Researcher: The target is pyridoxamine 5'-phosphate oxidase from Halobacteria, and the binder is an 83-residue minibinder. How does the starting design sit on it?

Target sequence: MTVDELGTYGLEQLTDDEIRAFLANQRMGVLGLPTGNGPYLLPLSFGFDGESRLYFTYVVGGQSRKVDLSERAERASFLVYSAESPYNWESVSLTGRIEEVPESEWDEIDGALADAWRPGLIEAAAASADVAVYRFLIEERSGVKHTGLPPGFD
Starting binder sequence: SLKNGILYLKYTYTLGGKDLEIIFEADIKKSTEEEVDKAFGEFIKRLAKQIDEAGSDDIDAKEVILQTIVDQTALAINEALRQ

Co-folded model of the target and the binder:
């Protein structure tokens, strides 16, 4: 997709390679879980396997809406957004499925979690609190970036 | 902040009408990775207890505060240990 298709100079659709690079270099995003009354939005750090999966480490301190909603969700959304200004930003929107990663499988995903939750941190957290690992299976992805100058530098 | 090998993270938040703070501190230079990880686990336990004792009915705020502070601390530890 070109700038002309967006109708504004400086707005570009990200390629698949750019989406992967962006996800690999970011550490935080916003998880969206459906409810009967608008989406529940939760800021989270995430790990990325470089392909089609994100991983989250949930810390549970009592009642947990994120766990309950994740178990019921047929689909979920995840937004990764980085903005230096209104005129310079990148955004990746993901849609997919979310499911718990059984503790028996945690050793298999430690590489994907390393930049967010190194395995030693997960183990230490699990020894002191209720911790669960969830994976987000990416089924749809879309990325857009805006490149421009701040006001007053035209 | 990370100064002279000391990772010092002070978080402030408002919950249940109270102004609260919690501190994570670890000597990254003099501690093993395992010792820092253990301090992280103990920090989570302290934070969860503090949030629970604040007595707030706002379940969403409690969940976001807990998850966000812990996520930020994990990221900060990873960054400090990799340098």
């Amino acid at each position: 997709m070109t700038v002309d298709e967006l109708g504004t100079y400086g707005l570009e659709q990200l390629t698949d390679d750019e989406i992967r690079a962006f996800l690999a270099n970011q550490r935080m995003g916003v998880l969206g879980l459906p409810t009967g009354n608008g989406p529940y939005l939760l800021p989270l750090s995430f790990g990325f396997d470089g392909e089609s999966r994100l991983y989250f480490t949930y810390v549970v301190g009592g009642q947990s809406r994120k766990v309950d909603l994740s178990e019921r969700a047929e689909r979920a959304s995840f937004l990764v957004y980085s903005a230096e200004s209104p005129y310079n930003w990148e955004s990746v929107s993901l849609t997919g499925r979310i499911e718990e990663v059984p503790e028996s499988e945690w050793d298999e995903i430690d590489g994907a979690l390393a930049d967010a939750w190194r395995p030693g941190l997960i183990e230490a957290a699990a020894a002191s609190a209720d911790v669960a690992v969830y994976r987000f299976l990416i089924e749809e992805r879309s990325g857009v970036k805006h490149t421009g100058l701040p006001p007053g530098f035209d | 902040s990370l100064k002279n090998g000391i990772l010092y993270l002070k978080y402030t938040y408002t919950l249940g009408g109270k102004d609260l703070e919690i501190i994570f501190e670890a000597d990254i230079k003099k501690s093993t990775e395992e010792e820092v990880d253990k301090a992280f686990g103990e920090f989570i336990k302290r934070l969860a207890k503090q949030i629970d004792e604040a007595g707030s009915d706002d379940i969403d705020a409690k969940e976001v505060i807990l998850q966000t502070i812990v996520d930020q601390t994990a990221l900060a530890i990873n960054e400090a240990l990799r340098q």

Modeller: Two binder helices carry the modelled interface. On the first, Phe40 packs on the target's Trp117 and Leu121, while Glu33 and Asp37 form salt bridges with the target's Arg118. The second runs past the target's strands: Gln67 hydrogen-bonds to the backbone of Thr57 and Val59, Asp71 bonds to Ser45 and Trp117, and Glu63 pairs with Lys66. Further along, Leu75 packs on the target's Arg27, Met28 and Ala116. Both the structures and the binding effects discussed here are computed; none has been measured.

Researcher: Binder residue 74 is a small alanine on helix 2, against the target's Trp117. What does alanine 74 to tyrosine do?

Modeller: The substitution is predicted to be damaging, so the starting design stays the reference. Tyr74 gains plenty: packing on the target's Trp117 and Leu121, and side-chain hydrogen bonds to the backbone of Ala116, Trp117 and Arg118. But binder Phe40 loses its packing on Trp117, and Gly41 loses a backbone hydrogen bond to the target's Ser128. Perhaps the larger side chain displaces neighbours that matter more.

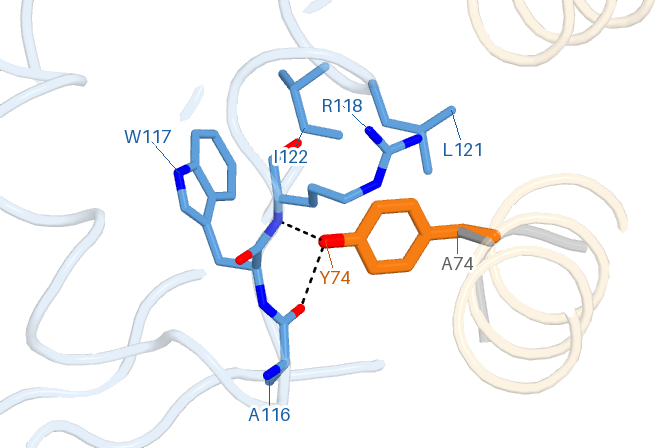
Alanine 74 to tyrosine, with the old side chain gray, the new one orange, and the target's Ala116, Trp117, Arg118, Leu121 and Ile122 blue. The close-ups each come from a single predicted structure, whose polar contacts are dashed; only those that persist from model to model count as bonds in the text.

Researcher: The next variant puts two arginines into the binder: aspartate 37 to arginine on helix 1 and leucine 75 to arginine on helix 2.

Modeller: It underperforms the reference in silico, and neither change is kept. Asp37 pairs with the target's Arg118; Arg37 places a like charge there instead, and Glu33 loses its own salt bridge with Arg118. At position 75, contact with the target's Met28 and Ala116 disappears and a positive charge sits close to Arg27, though Arg75 does gain a hydrogen bond to Ser45. Charge repulsion is a likely cause, but the pair cannot show which arginine costs more.

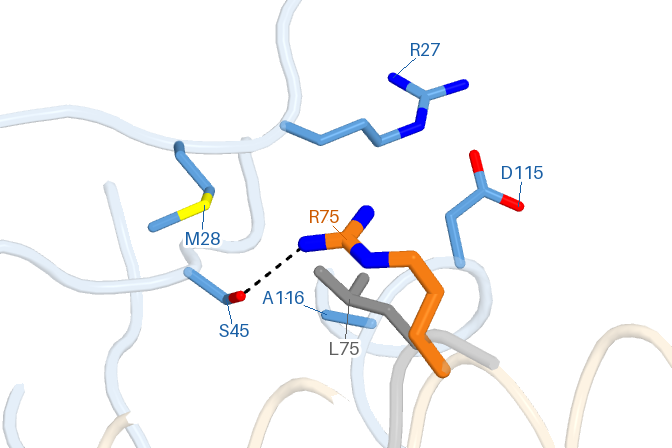
Leucine 75 to arginine, near the target's Arg27, Met28, Ser45, Asp115 and Ala116.

Researcher: Now two helix 2 positions that face the target's strands: leucine 66 to tryptophan and aspartate 71 to leucine.

Modeller: By the model, this variant is less likely to bind than the reference, which stands. Trp66 reaches more of the target than Leu66 does, packing on Val59, Val60, Gly61 and Ala129. Leu71, however, gives up every hydrogen bond Asp71 makes with Ser45 and Trp117, and nearby Gln67 loses its bonds to the backbone of Thr57 and Val59. A nonpolar leucine cannot replace aspartate's polar contacts, which may outweigh the added packing, though the two effects are not separated.

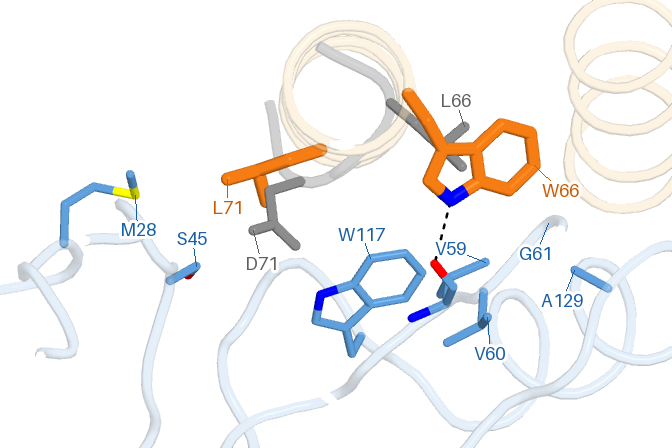
Aspartate 71 to leucine and leucine 66 to tryptophan, with the target's Met28, Ser45, Val59, Val60, Gly61, Trp117 and Ala129.

Researcher: Glu63 on helix 2 touches the target's Tyr40, Ser64, Arg65 and Lys66. What if it is shortened but keeps its charge, glutamate 63 to aspartate?

Modeller: That is predicted to be advantageous, and the variant becomes the reference. Asp63 keeps the salt bridge with the target's Lys66 and the hydrogen bonds to Tyr40, Ser64 and the backbone of Arg65 and Lys66. Only its packing on Arg65 goes. Around it, binder Leu66 now also packs on Val60 and Val64 on Leu42. The shorter acid may simply fit this polar patch better, but the contacts alone don't settle why it gains.

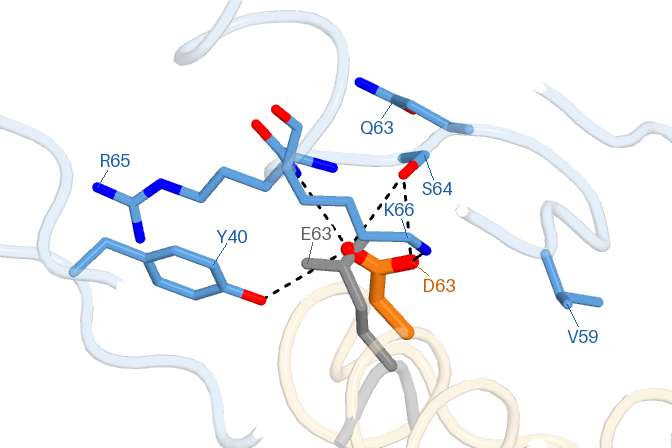
Glutamate 63 to aspartate, beside the target's Tyr40, Val59, Gln63, Ser64, Arg65 and Lys66.

Researcher: Two binder positions with no steady target contact come next: glutamate 25 to isoleucine on a strand, and alanine 48 to leucine on helix 1.

Modeller: Together they outperform the reference in silico, and both are carried forward. Ile25 still has no steady contact with the target. Leu48 does: it packs on Ala129, a reach that alanine lacks. That added nonpolar contact may help, but because the substitutions arrive together, neither can be given the credit.

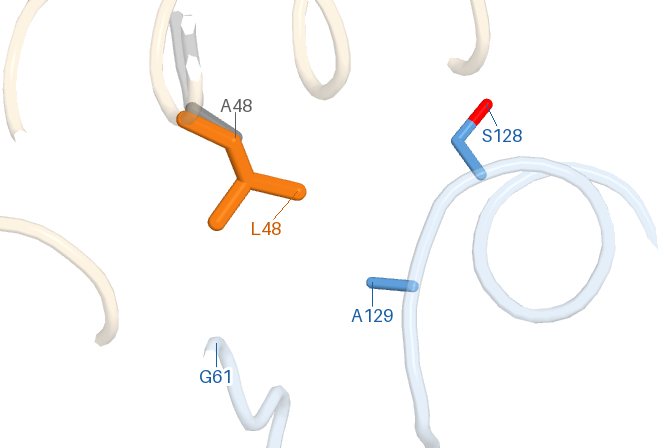
Alanine 48 to leucine, near the target's Gly61, Ser128 and Ala129.

Researcher: What happens if leucine 48 goes back to alanine while valine 70, on helix 2 against the target's Val59 and Trp117, becomes serine?

Modeller: The pair is predicted to be damaging, so Leu48 and Val70 remain. Ala48 loses the contact with the target's Ala129. Ser70 still touches Val59 and Trp117, but it is smaller and more polar than valine, probably a poorer match for those nonpolar surfaces. On helix 1, Ile44 also loses its packing on Ala125 and Ser128. How the loss divides between the two positions is unknown.

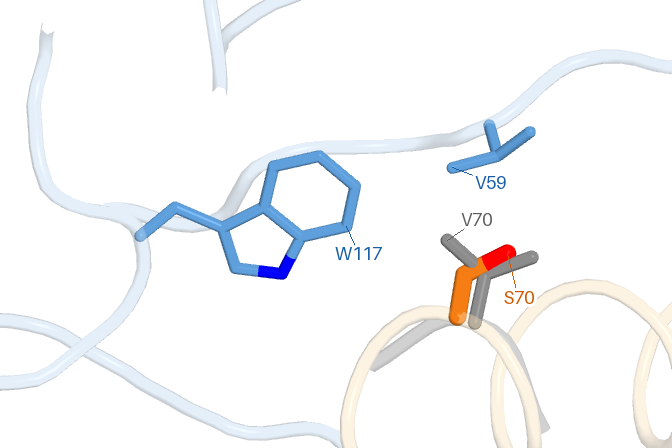
Valine 70 to serine, with the target's Val59 and Trp117.

Researcher: Glu42, on helix 1, comes only marginally near the target's Ser128. Does glutamate 42 to aspartate matter?

Modeller: It is predicted to be tolerated, with no real change, and the reference keeps Glu42. Aspartate has the same charge and the same marginal approach to Ser128. With so little contact before or after, a neutral result is unsurprising.

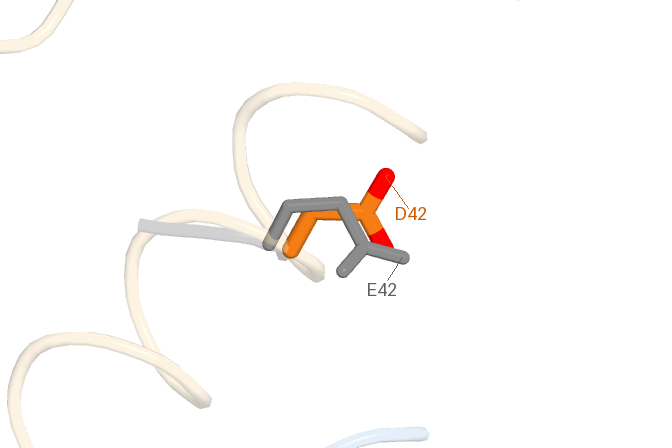
Glutamate 42 to aspartate, with no target residue close enough to be drawn.

Researcher: And glutamate 79 to tryptophan, late on helix 2, where the reference shows no steady contact with the target?

Modeller: The model puts this variant level with the reference, which is left unchanged. Despite its size, Trp79 finds no steady target contact either. Nearby, Asn78 drops a hydrogen bond to the backbone of the target's Ala114, while Asp37 picks up packing on Leu121. A large aromatic side chain probably adds little where it has no surface to rest on.

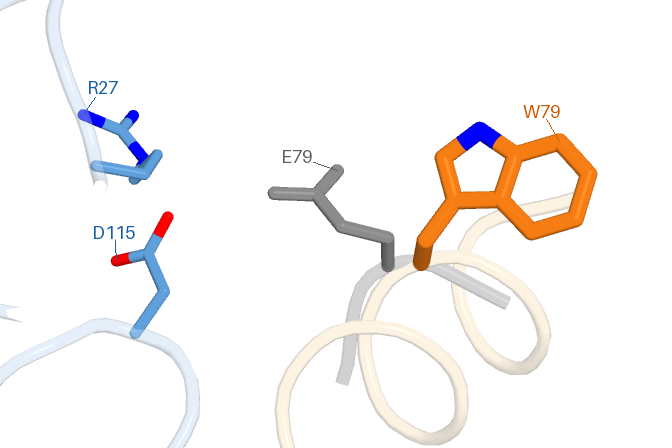
Glutamate 79 to tryptophan, near the target's Arg27 and Asp115.

Researcher: Another pair: leucine 48 to isoleucine on helix 1, with aspartate 71 to glycine on helix 2.

Modeller: This variant is less likely to bind, by the model, and neither substitution is adopted. Ile48 packs on the target's Gly61 instead of Ala129. Gly71 has no side chain with which to keep Asp71's hydrogen bonds to Ser45 and Trp117, and only grazes those two residues. The missing polar contacts are a plausible cause, though the change at 48 may contribute.

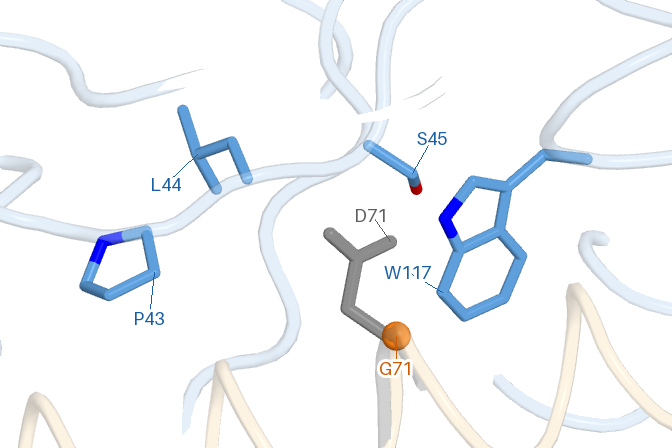
Aspartate 71 to glycine, beside the target's Pro43, Leu44, Ser45 and Trp117.

Researcher: Helix 1 again: phenylalanine 40 to glutamate, where the ring packs on the target's Trp117 and Leu121, together with glutamate 42 to isoleucine.

Modeller: The prediction is strongly damaging, far below the reference, which holds. Glu40 gains a salt bridge with the target's Arg118 but abandons Trp117 and Leu121. Binder Glu33 loses its own pairing with Arg118, and Gly41 its backbone hydrogen bond to Ser128. Ile42 makes no steady contact. Swapping an aromatic ring for a charge beside nonpolar surface is the likelier problem, although the pair leaves some doubt.

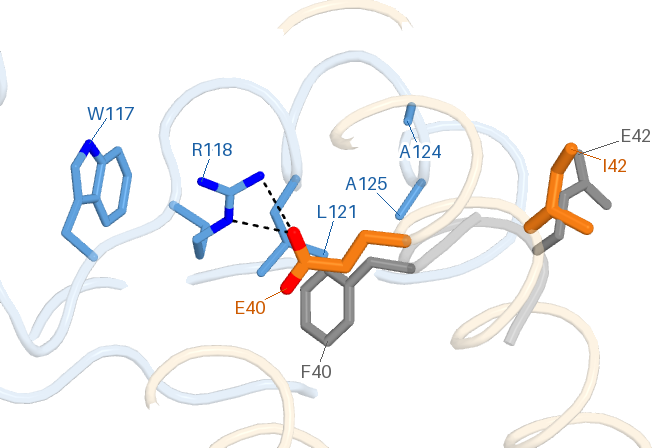
Phenylalanine 40 to glutamate and glutamate 42 to isoleucine, with the target's Trp117, Arg118, Leu121, Ala124 and Ala125.

Researcher: Near the end of helix 2, Arg82 has a salt bridge with the target's Asp115 but also lies close to Arg27. How does arginine 82 to serine fare?

Modeller: About the same as the reference, so the substitution is predicted to be tolerated but is not carried forward. Ser82 has no steady target contact, which removes both the attraction to Asp115 and the like charge near Arg27. Those two effects may roughly cancel.

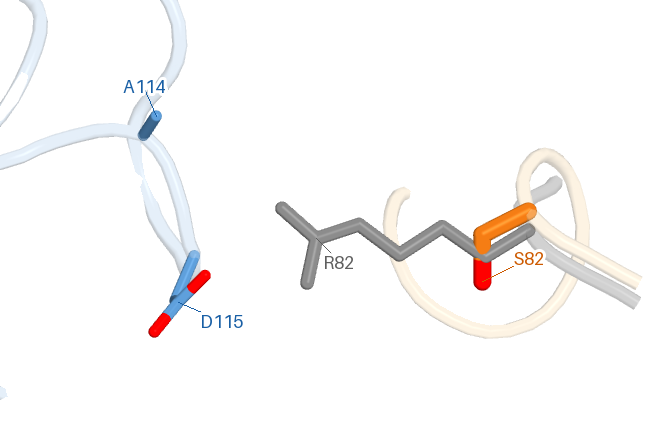
Arginine 82 to serine, near the target's Ala114 and Asp115.

Researcher: Gln67 sits mid-helix 2, packing on the target's Leu42, Leu44, Tyr58 and Lys66 and hydrogen-bonding to the backbone of Thr57 and Val59. Would glutamine 67 to phenylalanine hold up?

Modeller: It matches the reference in silico, without improving on it, so Gln67 stays. Phe67 keeps all that packing and adds Val59, but gives up both hydrogen bonds. Elsewhere, Leu48 loses Ala129 and Asp63 loses its bond to Tyr40. Broad nonpolar contact may compensate for the lost polar ones.

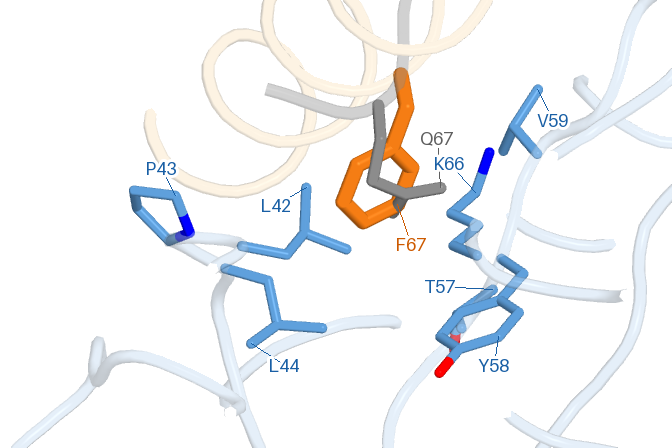
Glutamine 67 to phenylalanine, with the target's Leu42, Pro43, Leu44, Thr57, Tyr58, Val59 and Lys66.

Researcher: What about glutamine 67 to asparagine, combined with leucine 48 to phenylalanine?

Modeller: The combination underperforms, and the reference is unchanged. Asn67 retains the bond to the backbone of Val59 and packing on Lys66, but loses Thr57, Leu42, Leu44 and Tyr58. Phe48 actually widens its contact, to Val59, Gly61 and Ala129. The shorter side chain at 67 probably reaches too little, though Phe48 cannot be cleared of blame.

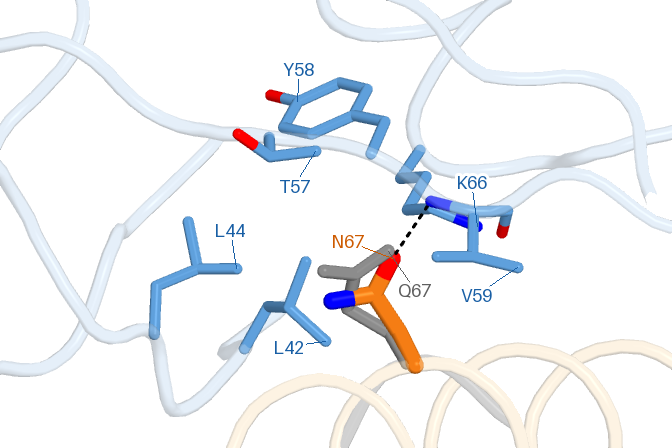
Glutamine 67 to asparagine, beside the target's Leu42, Leu44, Thr57, Tyr58, Val59 and Lys66.

Researcher: Then a positive charge at the same place, by itself: glutamine 67 to lysine.

Modeller: Far less likely to bind than the reference, by the model, and so set aside. Lys67 keeps packing on the target's Leu42 and Leu44 and the bond to the backbone of Thr57, but loses the bond to Val59 and the packing on Tyr58 and Lys66. A second positive charge near the target's Lys66 is probably unwelcome.

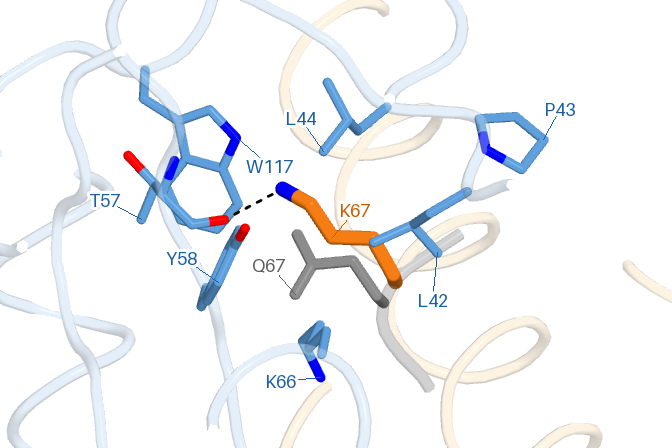
Glutamine 67 to lysine, with the target's Leu42, Pro43, Leu44, Thr57, Tyr58, Lys66 and Trp117.

Researcher: And glutamine 67 to histidine, paired with valine 70 to tyrosine?

Modeller: This is predicted to be severely damaging, and the reference keeps Gln67 and Val70. His67 holds the bond to the backbone of Val59 but loses the one to Thr57 and the packing on Leu42. Tyr70 contacts Thr57, Val59 and Ala125 but no longer Trp117, and binder Phe40 leaves Trp117 too. Tyrosine's extra bulk may disturb the packing around that tryptophan; the separate contributions remain unresolved.

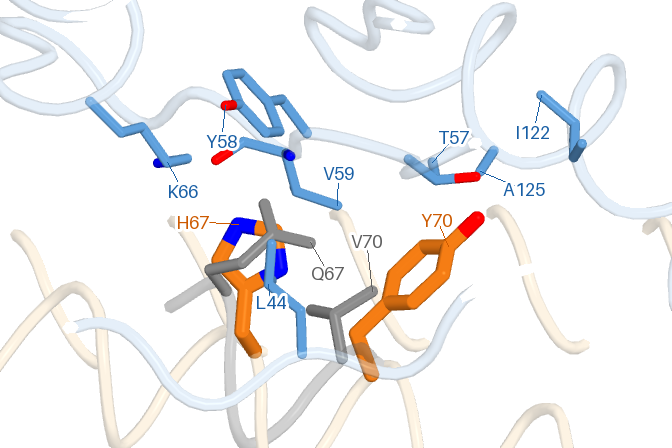
Glutamine 67 to histidine and valine 70 to tyrosine, near the target's Leu44, Thr57, Tyr58, Val59, Lys66, Ile122 and Ala125.

Researcher: Back on helix 1, Asp37 has its salt bridge with the target's Arg118 and packs on Gly120. What does aspartate 37 to tyrosine do alone?

Modeller: It outperforms the reference in silico and takes its place. Tyr37 gives up the salt bridge but packs on the target's Arg118, Gly120 and Leu121. Asn78 on helix 2 gains hydrogen bonds to Arg118 and packing on Leu121, while Asp63 loses its bond to Tyr40. The broad aromatic side chain probably makes up for the lost charge pairing through wider contact.

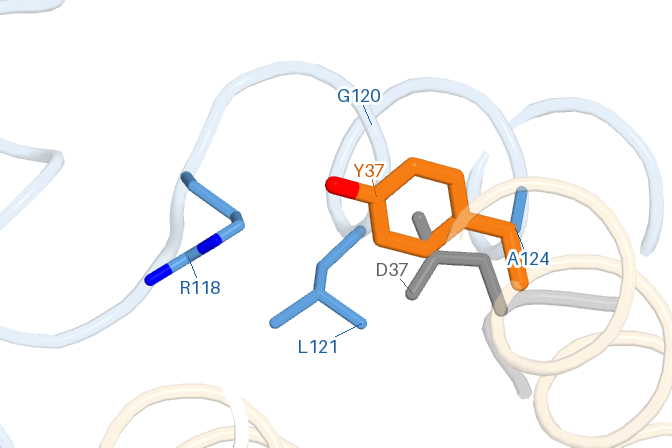
Aspartate 37 to tyrosine, with the target's Arg118, Gly120, Leu121 and Ala124.

Researcher: Which design is best overall, and what does it suggest this target wants?

Modeller: The best is this last reference, carrying Ile25, Tyr37, Leu48 and Asp63, and predicted to be far better than the start.

Final binder sequence: SLKNGILYLKYTYTLGGKDLEIIFIADIKKSTEEEVYKAFGEFIKRLLKQIDEAGSDDIDAKDVILQTIVDQTALAINEALRQ

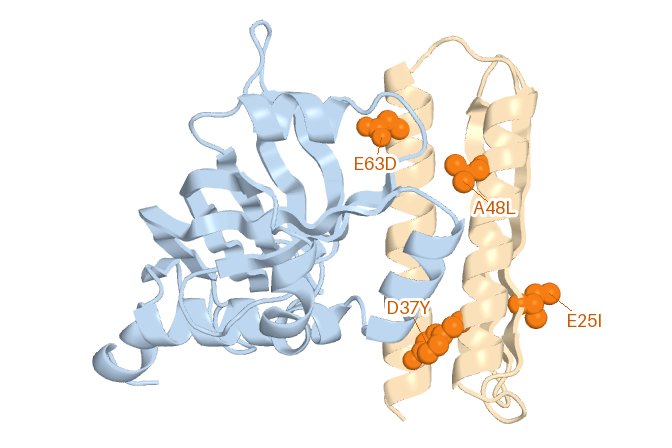
The whole final complex, with the target pale blue, the binder pale orange, and the side chains that differ from the start shown as orange spheres.

Researcher: How does that translate into advice for each position?

Modeller: On helix 1, the predictions favor an aromatic residue at 37, over the target's Arg118, Gly120 and Leu121, and argue against arginine there, though that was tried only in a pair. They also favor keeping Phe40 on Trp117 and Leu121. Leucine at 48 looks useful beside Ala129, but every test of it came with another change.

On helix 2, a short acid at 63 suits the target's Lys66 and its polar surroundings. Position 67 needs reach without positive charge: glutamine and phenylalanine score alike, lysine does badly, and asparagine and histidine fall behind in pairs. Aspartate at 71 is worth keeping for its hydrogen bonds to Ser45 and Trp117, and valine at 70 and leucine at 75 for their nonpolar packing, with the caution that their replacements were all tested in pairs. Alanine at 74 is better left small than made tyrosine.

Positions 42, 79 and 82 tolerate the single substitutions tried, so they offer freedom more than gain. Above all, the predictions favor judging a new side chain by what its neighbours lose as well as by what it touches.